# Nanobody variants against a *Psychromonas* 1,4-alpha-glucan branching protein

The surface this nanobody (VHH) covers on the *Psychromonas* 1,4-alpha-glucan branching protein is a patch of beta strands and two loops, with a mix of hydrophobic, polar and acidic side chains. All structures and changes in binding described here come from computation, not experiment.

Target sequence: MSIKKQYLKSKPEVKITFEIESKDAADADSISLLSEHNDWQTIEFKKLKSGKFKVAFNVSTATCEGFQYIFQVTNSTGEQSMLLPTGADNYVDNGMNDGGQNAVLKIA

Starting nanobody: QLQLVESGGGLVQAGGSLRLSCTASGSTSKMGWFRQGPGKEREFVAYIYVPAGFTYYADSVKGRFTISRDNAKNTLYLQMNSLKSEDTAVYYCAAQYRGDSNTLVWGKGTRVTVSS

Folding the sequences together gives this model.
Amino acid sequence: MSIKKQYLKSKPEVKITFEIESKDAADADSISLLSEHNDWQTIEFKKLKSGKFKVAFNVSTATCEGFQYIFQVTNSTGEQSMLLPTGADNYVDNGMNDGGQNAVLKIA
Amino acid sequence: QLQLVESGGGLVQAGGSLRLSCTASGSTSKMGWFRQGPGKEREFVAYIYVPAGFTYYADSVKGRFTISRDNAKNTLYLQMNSLKSEDTAVYYCAAQYRGDSNTLVWGKGTRVTVSS
């Protein structure tokens, strides 16, 4: 699992890239990002020819100090589960009283 | 202000079914059902991401309960099948405001009694 932050020189934005191998995602067939930065709307990871999963998006460094996120994984039989991503800057209670957490990425 | 209105509670025999409804008056990021049984703390039952539709269930209700949402009606449902006496509780609808991941807003609850 890797996380890349690329701060842009020309505008107050950072490009975030998540990359994860299928073996680190419970041998998932597909992976989706659920994230506070876009009001918990789904962004599906692209499956690369190598078998890795990748997603990239920009966030504003002027308005965003950080955001919560989690992955949803789908296996080959269509069964869905939540995956707490590794390598986050912090982890917080997800606010749903289910004993679960969300990962946090620090931006500004 | 986000408001949540539950309905559908009642008395049902063990093995029976009930369907709970919850109508939200505003924009939400997650909606869910919680319950509080006699002498117990309130516990998580199920929630759904809005509008993504991804669901998560407590182990005690997996395979028996189904959470769903009608986006056009802004209405959350809980279909409860194969009810057991331990499912007796006040069931609460709860939701997070869109853009506020730290706060749950709660309904008033609807009572479900499962008799043997």
């Amino acid at each position: 699992m890797s996380i890349k932050k690329q701060y842009l020189k020309s505008k107050p934005e950072v490009k975030i890239t998540f990359e994860i191998e299928s073996k680190d995602a419970a041998d998932a067939d597909s992976i989706s990002l659920l994230s506070e930065h876009n009001d918990w709307q789904t962004i599906e990871f692209k499956k690369l020819k190598s078998g890795k999963f990748k997603v990239a998006f920009n966030v504003s460094t002027a308005t965003c100090e950080g955001f919560q996120y989690i992955f949803q994984v789908t296996n080959s039989t269509g069964e869905q589960s939540m995956l707490l991503p590794t390598g986050a800057d912090n982890y917080v209670d997800n606010g749903m009283n289910d004993g679960g957490q969300n990962a946090v990425l620090k931006i500004a | 202000q986000l408001q949540l209105v539950e309905s559908g509670g009642g008395l049902v025999q063990a093995g029976g079914s009930l369907r709970l409804s919850c109508t939200a008056s505003g924009s939400t990021s997650k909606m869910g059902w919680f319950r509080q049984g006699p002498g117990k703390e309130r516990e998580f039952v199920a929630y759904i991401y809005v509008p993504a539709g991804f669901t998560y269930y407590a182990d005690s209700v997996k395979g028996r309960f189904t959470i769903s949402r009608d986006n056009a009606k802004n209405t959350l449902y809980l279909q409860m099948n194969s009810l057991k006496s331990e499912d007796t509780a006040v069931y609460y609808c709860a939701a997070q405001y869109r853009g506020d991941s730290n706060t749950l807003v709660w309904g008033k609850g609807t009572r479900v009694t499962v008799s043997s």

Residues are numbered sequentially along each chain, not by an antibody scheme. Each step mutates the parent sequence, meaning the best design so far, and is compared with it.

## Step 1: D100G

D100G is expected to enhance affinity. The aspartate has no steady partner, and the glycine only grazes target E36. Nearby, binder S101 loses its hydrogen bond to E36, while binder N102 gains one to the backbone of target D93 and packs against N94. Removing a negative charge near an acidic surface may help, as may a more flexible loop. The mutation is carried forward.

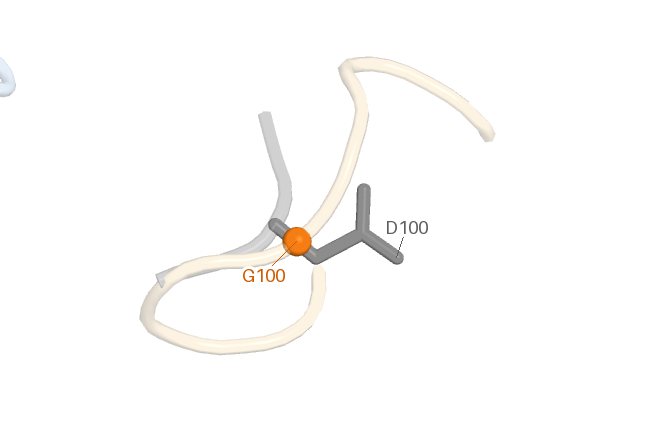
D100G, with the old side chain in gray and the new residue in orange; target residues, blue in close-ups, are too distant to appear here. These views use one predicted model apiece and draw its polar contacts as dashes; a bond that most other predictions lack is treated as absent in the text.

## Step 2: P51G

Computed binding goes up with P51G. Proline rests against target Q41, whereas glycine only brushes W40 and Q41, and binder S29 no longer packs against W40. These thinner contacts do not explain the gain; release from proline's backbone constraint is one possibility. P51G joins the parent sequence.

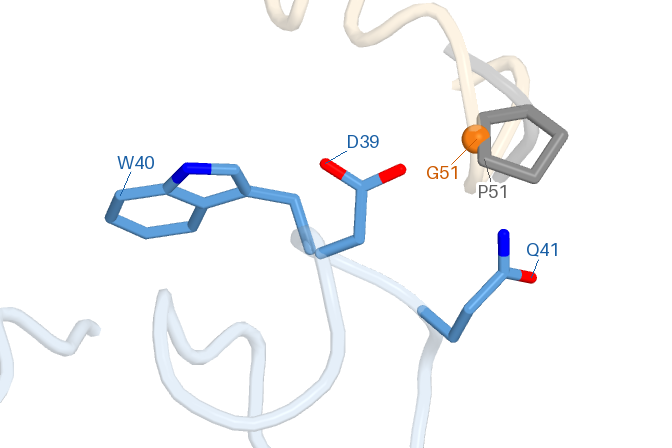
P51G beside target D39, W40 and Q41.

## Step 3: Y49L

Y49L is expected to reduce affinity sharply. Tyrosine spans target L34, W40 and M82, but leucine reaches only L34. Binder Y47 also lets go of target D98, and binder Q96 of target M96. A short, branched side chain probably cannot cover this hydrophobic patch as a flat ring does. The parent sequence stands.

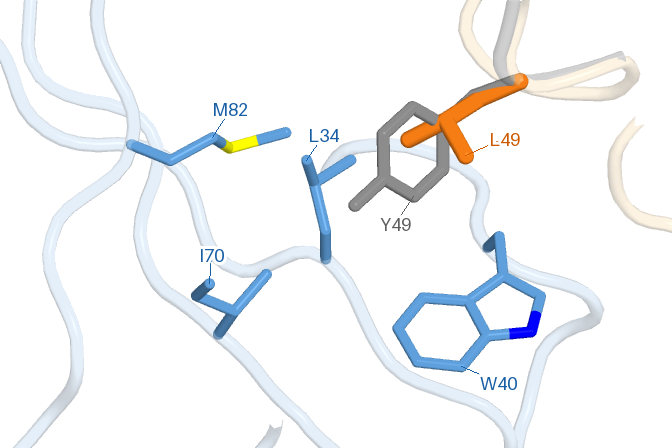
Y49L with target L34, W40, I70 and M82.

## Step 4: N102T/L104M

With N102T/L104M, computed binding goes down steeply. In the parent sequence, binder N102 hydrogen-bonds to target Q68 and the D93 backbone and lies against N94, while binder L104 sits on target G95 and M96. The variant cannot be placed reliably on the target, and this step does not separate the two mutations. Neither is kept.

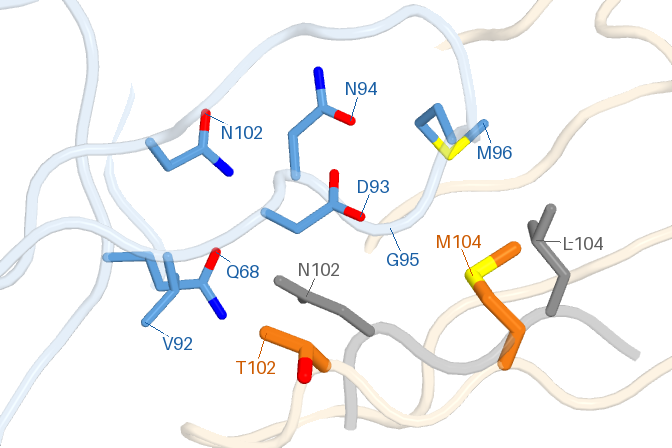
N102T/L104M near target Q68, D93, N94, G95 and M96.

## Step 5: Y47R

Y47R is expected to reduce affinity greatly and is dropped. The tyrosine packs against target M96 and D98 and hydrogen-bonds to D98. Arginine could in principle pair with that aspartate, yet no dependable complex emerges. A complementary charge appears to be no substitute for the ring and its hydroxyl.

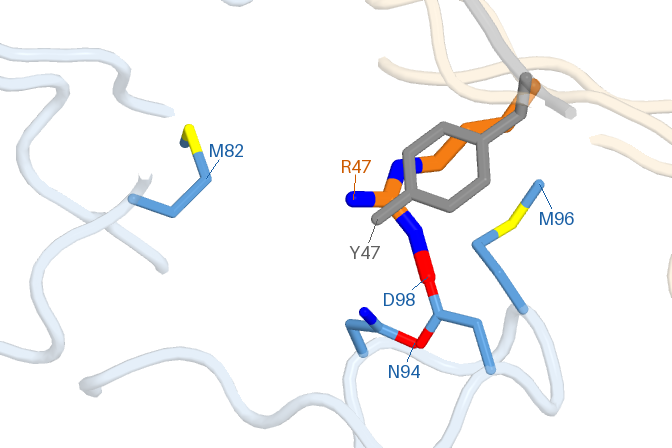
Y47R with target M82, N94, M96 and D98.

## Step 6: K30F

Computed binding goes far down with K30F. The lysine lies against target M96, probably using the hydrocarbon part of its side chain. With phenylalanine, the nanobody's placement becomes uncertain. A rigid ring may not fit where a slender, flexible chain does, so K30 stays.

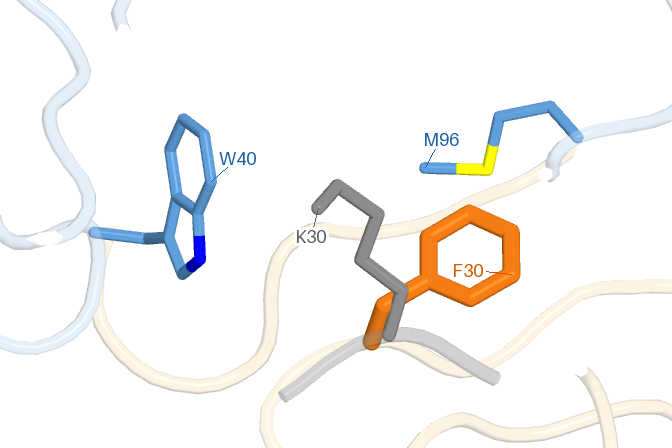
K30F beside target W40 and M96.

## Step 7: Y49M

Y49M is expected to reduce affinity by a wide margin. Methionine holds on to target L34 and W40 but misses M82. Binder A52 gains contact with L34, while binder Y47 loses its hydrogen bond to target D98. As with leucine, hydrophobicity alone seems insufficient, and the mutation is discarded.

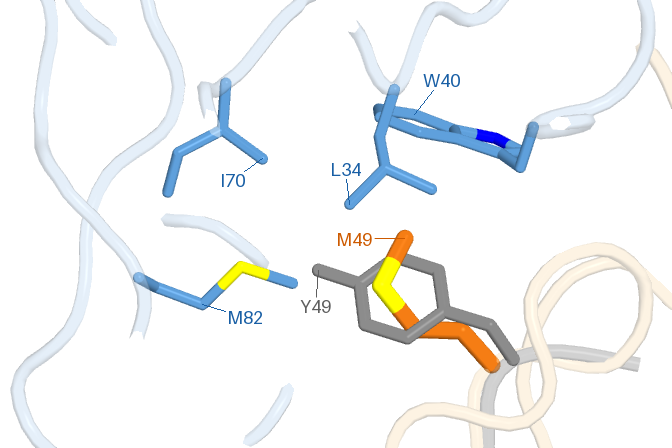
Y49M with target L34, W40, I70 and M82.

## Step 8: Y49F/A52S

For Y49F/A52S, computed binding goes up. Phenylalanine covers target L34, W40 and M82 as tyrosine does, so that packing needs no hydroxyl. Binder A52 only skims target L34, W40 and T42, whereas S52 forms a backbone-to-backbone hydrogen bond with W40. Binder F54 also gains packing against L34.

Because the new bond uses main-chain atoms, it may reflect a small shift of the binder loop. Neither mutation can be credited alone, and both enter the parent sequence.

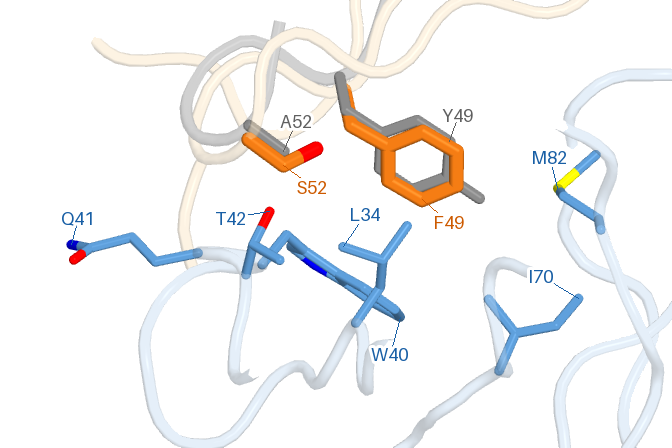
Y49F/A52S among target L34, W40, Q41, T42 and M82.

## Step 9: G51M

G51M leaves computed binding about the same. Methionine packs against target D39 and Q41, which glycine hardly reaches, and binder Y47 and L104 pick up target M82 and G95, respectively. However, binder S52 loses its backbone bond to target W40, and binder R98 its packing against D39. Gains and losses plausibly cancel, and G51 is retained.

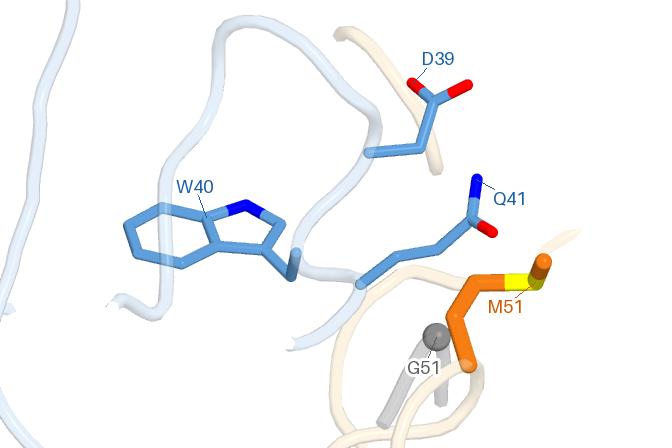
G51M beside target D39, W40 and Q41.

## Step 10: K30S/N102L

K30S/N102L is expected to reduce affinity severely and is not kept. The variant has no trustworthy bound structure, so any explanation rests on the old contacts. Serine may be too short to reach target M96 as lysine does, and leucine's side chain cannot reproduce asparagine's hydrogen bonding near target Q68 and D93. Either or both could be responsible.

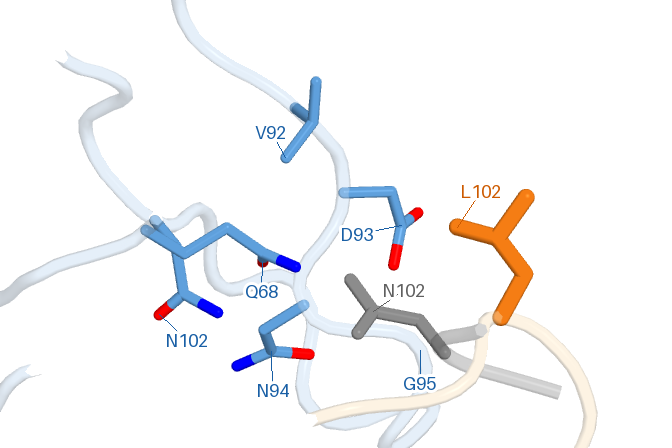
N102L, with the variant laid onto the parent's pose, near target Q68, D93 and N94.

## Step 11: N102T

With N102T alone, computed binding goes down sharply. Threonine still touches target N94 but loses the hydrogen bonds to Q68 and the D93 backbone. Its short hydroxyl side chain presumably lacks the reach and geometry of the amide. This mutation could account for the loss in step 4, leaving the effect of L104M unknown. The asparagine stays.

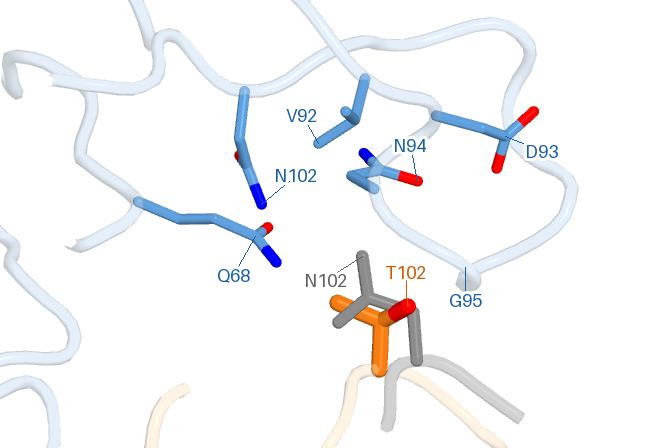
N102T with target Q68, V92, D93, N94 and G95.

## Step 12: Y47N

Y47N sends computed binding far down. No reliable complex is predicted, in contrast to tyrosine's defined seat on target M96 and D98. Asparagine can form hydrogen bonds but is much shorter and offers little packing surface. Together with Y47R, this suggests that polarity alone does not serve here. The parent sequence keeps Y47.

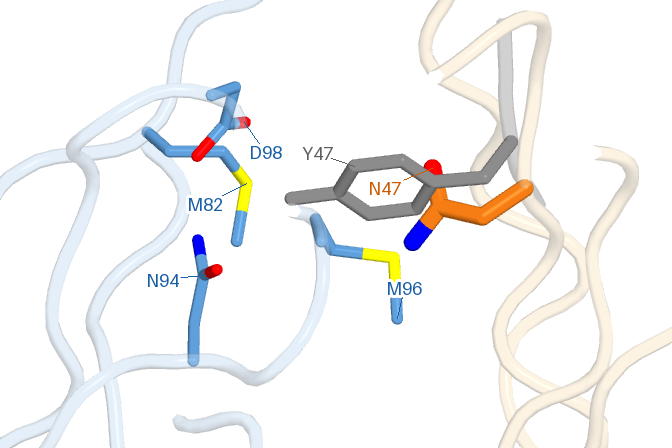
Y47N near target M82, N94, M96 and D98.

## Step 13: F54L

F54L is expected to reduce affinity greatly. Phenylalanine lies across target strand residues L34, Q72, Q80, S81 and M82. Leucine keeps L34 and Q72 and adds T42, but gives up the Q80 to M82 stretch. Binder Y47 also loses its hold on target D98, and binder Y56 on M82.

New contacts from binder S52 to the target W40 backbone and from binder L104 to target G95 do not compensate. The ring may help seat the whole interface, and F54 remains.

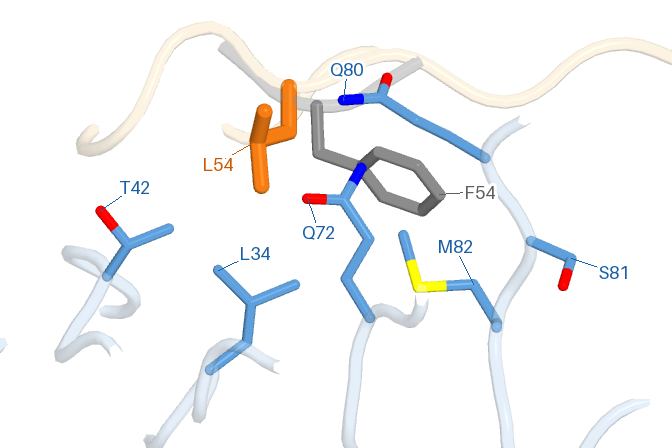
F54L with target L34, T42, Q72, Q80, S81 and M82.

## Step 14: F49Y/F54L

Computed binding goes down with F49Y/F54L, and the pair is set aside. Tyrosine covers the same target L34, W40 and M82 as phenylalanine, while leucine again trades target Q80 to M82 for T42. The loss is smaller than with F54L alone, perhaps because binder Y47 keeps its grip on target D98. Phenylalanine is thus not favored over tyrosine at binder position 49 in every context.

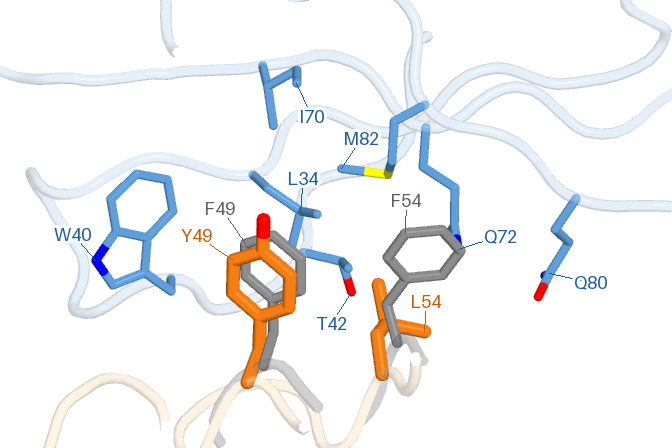
F49Y/F54L among target L34, W40, T42, Q72, Q80 and M82.

## Step 15: S29G/F54E

S29G/F54E is expected to reduce affinity drastically, and neither mutation is kept. The nanobody has no well-defined position on the target. Binder S29 only grazes target W40, so the likelier cause is exchanging the F54 ring for a charge beside hydrophobic target L34 and M82, although the pair does not isolate it.

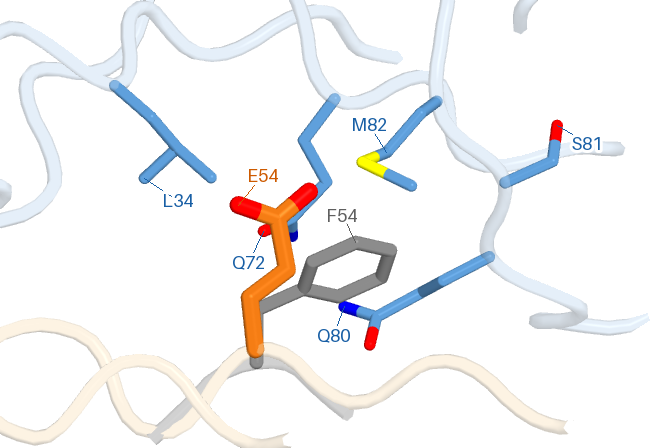
F54E, with the variant laid onto the parent's pose, near target L34, Q72, Q80, S81 and M82.

## Step 16: Q96V

Computed binding goes down heavily with Q96V. Binder Q96 hydrogen-bonds to the backbone of target N94 and rests against target M96, whereas the valine variant yields no convincing complex. Valine is shorter and has no polar side-chain group, so it probably cannot secure this target loop. The glutamine is retained.

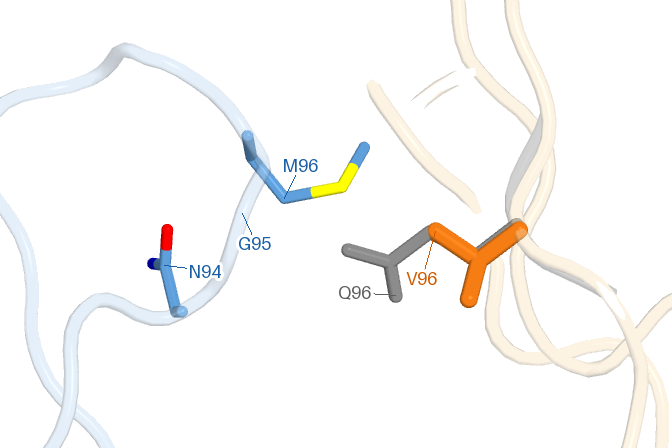
Q96V beside target N94, G95 and M96.

## Step 17: G51H/F54W

G51H/F54W is expected to reduce affinity. Histidine hydrogen-bonds to target D39 and packs against D39 and Q41, but binder S52 loses its backbone bond to target W40, as it does with G51M. Tryptophan keeps target Q72, S81 and M82 while losing L34 and Q80. Either mutation may contribute, and neither is adopted.

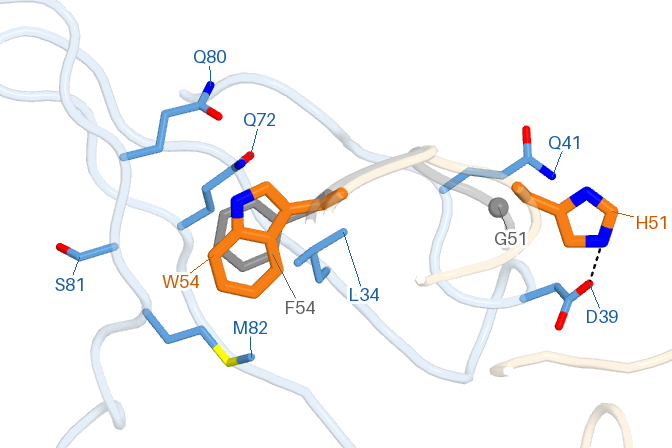
G51H/F54W with target L34, D39, Q41, Q72, Q80, S81 and M82.

## Step 18: F49D

With F49D, computed binding goes down steeply. The ring's packing against target L34, W40 and M82 gives way to a complex too uncertain to interpret. Aspartate would likely leave this hydrophobic patch poorly covered and bring a charge that is costly to bury. F49 stays.

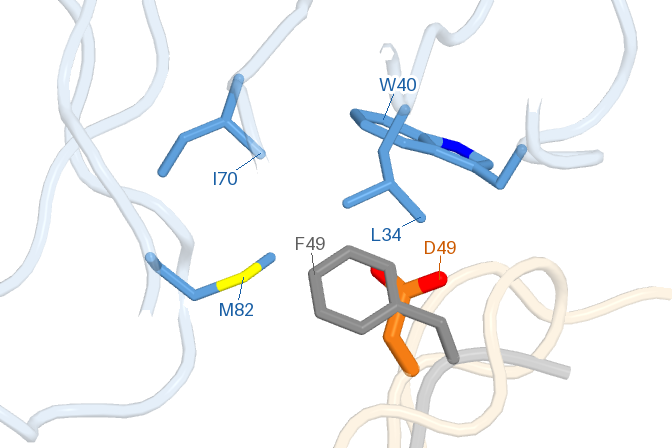
F49D with target L34, W40, I70 and M82.

## The Y49F/P51G/A52S/D100G design

The best design in the series is Y49F/P51G/A52S/D100G, whose computed binding is far stronger than that of the starting nanobody. Its interface is predicted with confidence.

Final nanobody: QLQLVESGGGLVQAGGSLRLSCTASGSTSKMGWFRQGPGKEREFVAYIFVGSGFTYYADSVKGRFTISRDNAKNTLYLQMNSLKSEDTAVYYCAAQYRGGSNTLVWGKGTRVTVSS

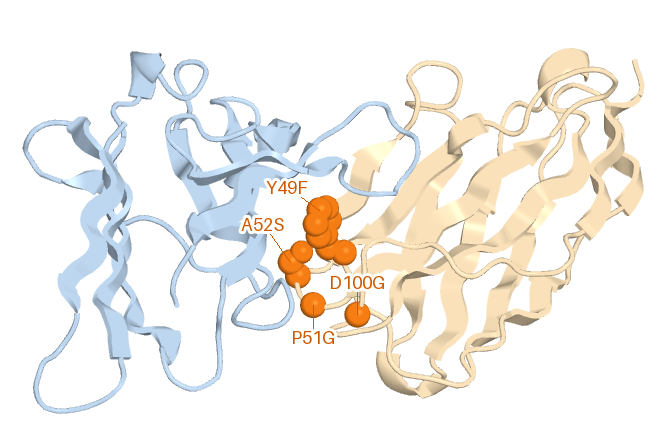
The whole final complex, with the target in pale blue, the binder in pale orange and side chains that differ from the start as orange spheres.

## What the predictions favor

Over the target's hydrophobic L34, W40 and M82, the predictions favor aromatic rings. Binder position 49 takes phenylalanine or tyrosine, and position 54 does best with phenylalanine, which extends to target Q72, Q80 and S81.

Along the target loop from D93 to D98, they favor side chains that both pack and hydrogen-bond: binder Y47, Q96 and N102. Binder K30, F34 and L104 surround target M96, and binder F44 and Y56 meet target D98. At the other loop, binder S52 bonds to the W40 backbone and binder R98 forms a salt bridge with D39. The roles of binder F34, F44, Y56 and R98 rest on modelled contacts alone.

Glycine is preferred to aspartate at binder position 100 and to proline at 51, where methionine does about as well as glycine. The predictions argue against non-aromatic residues at binder positions 47, 49 and 54, a bulky ring at 30, and removing the amides at 96 and 102.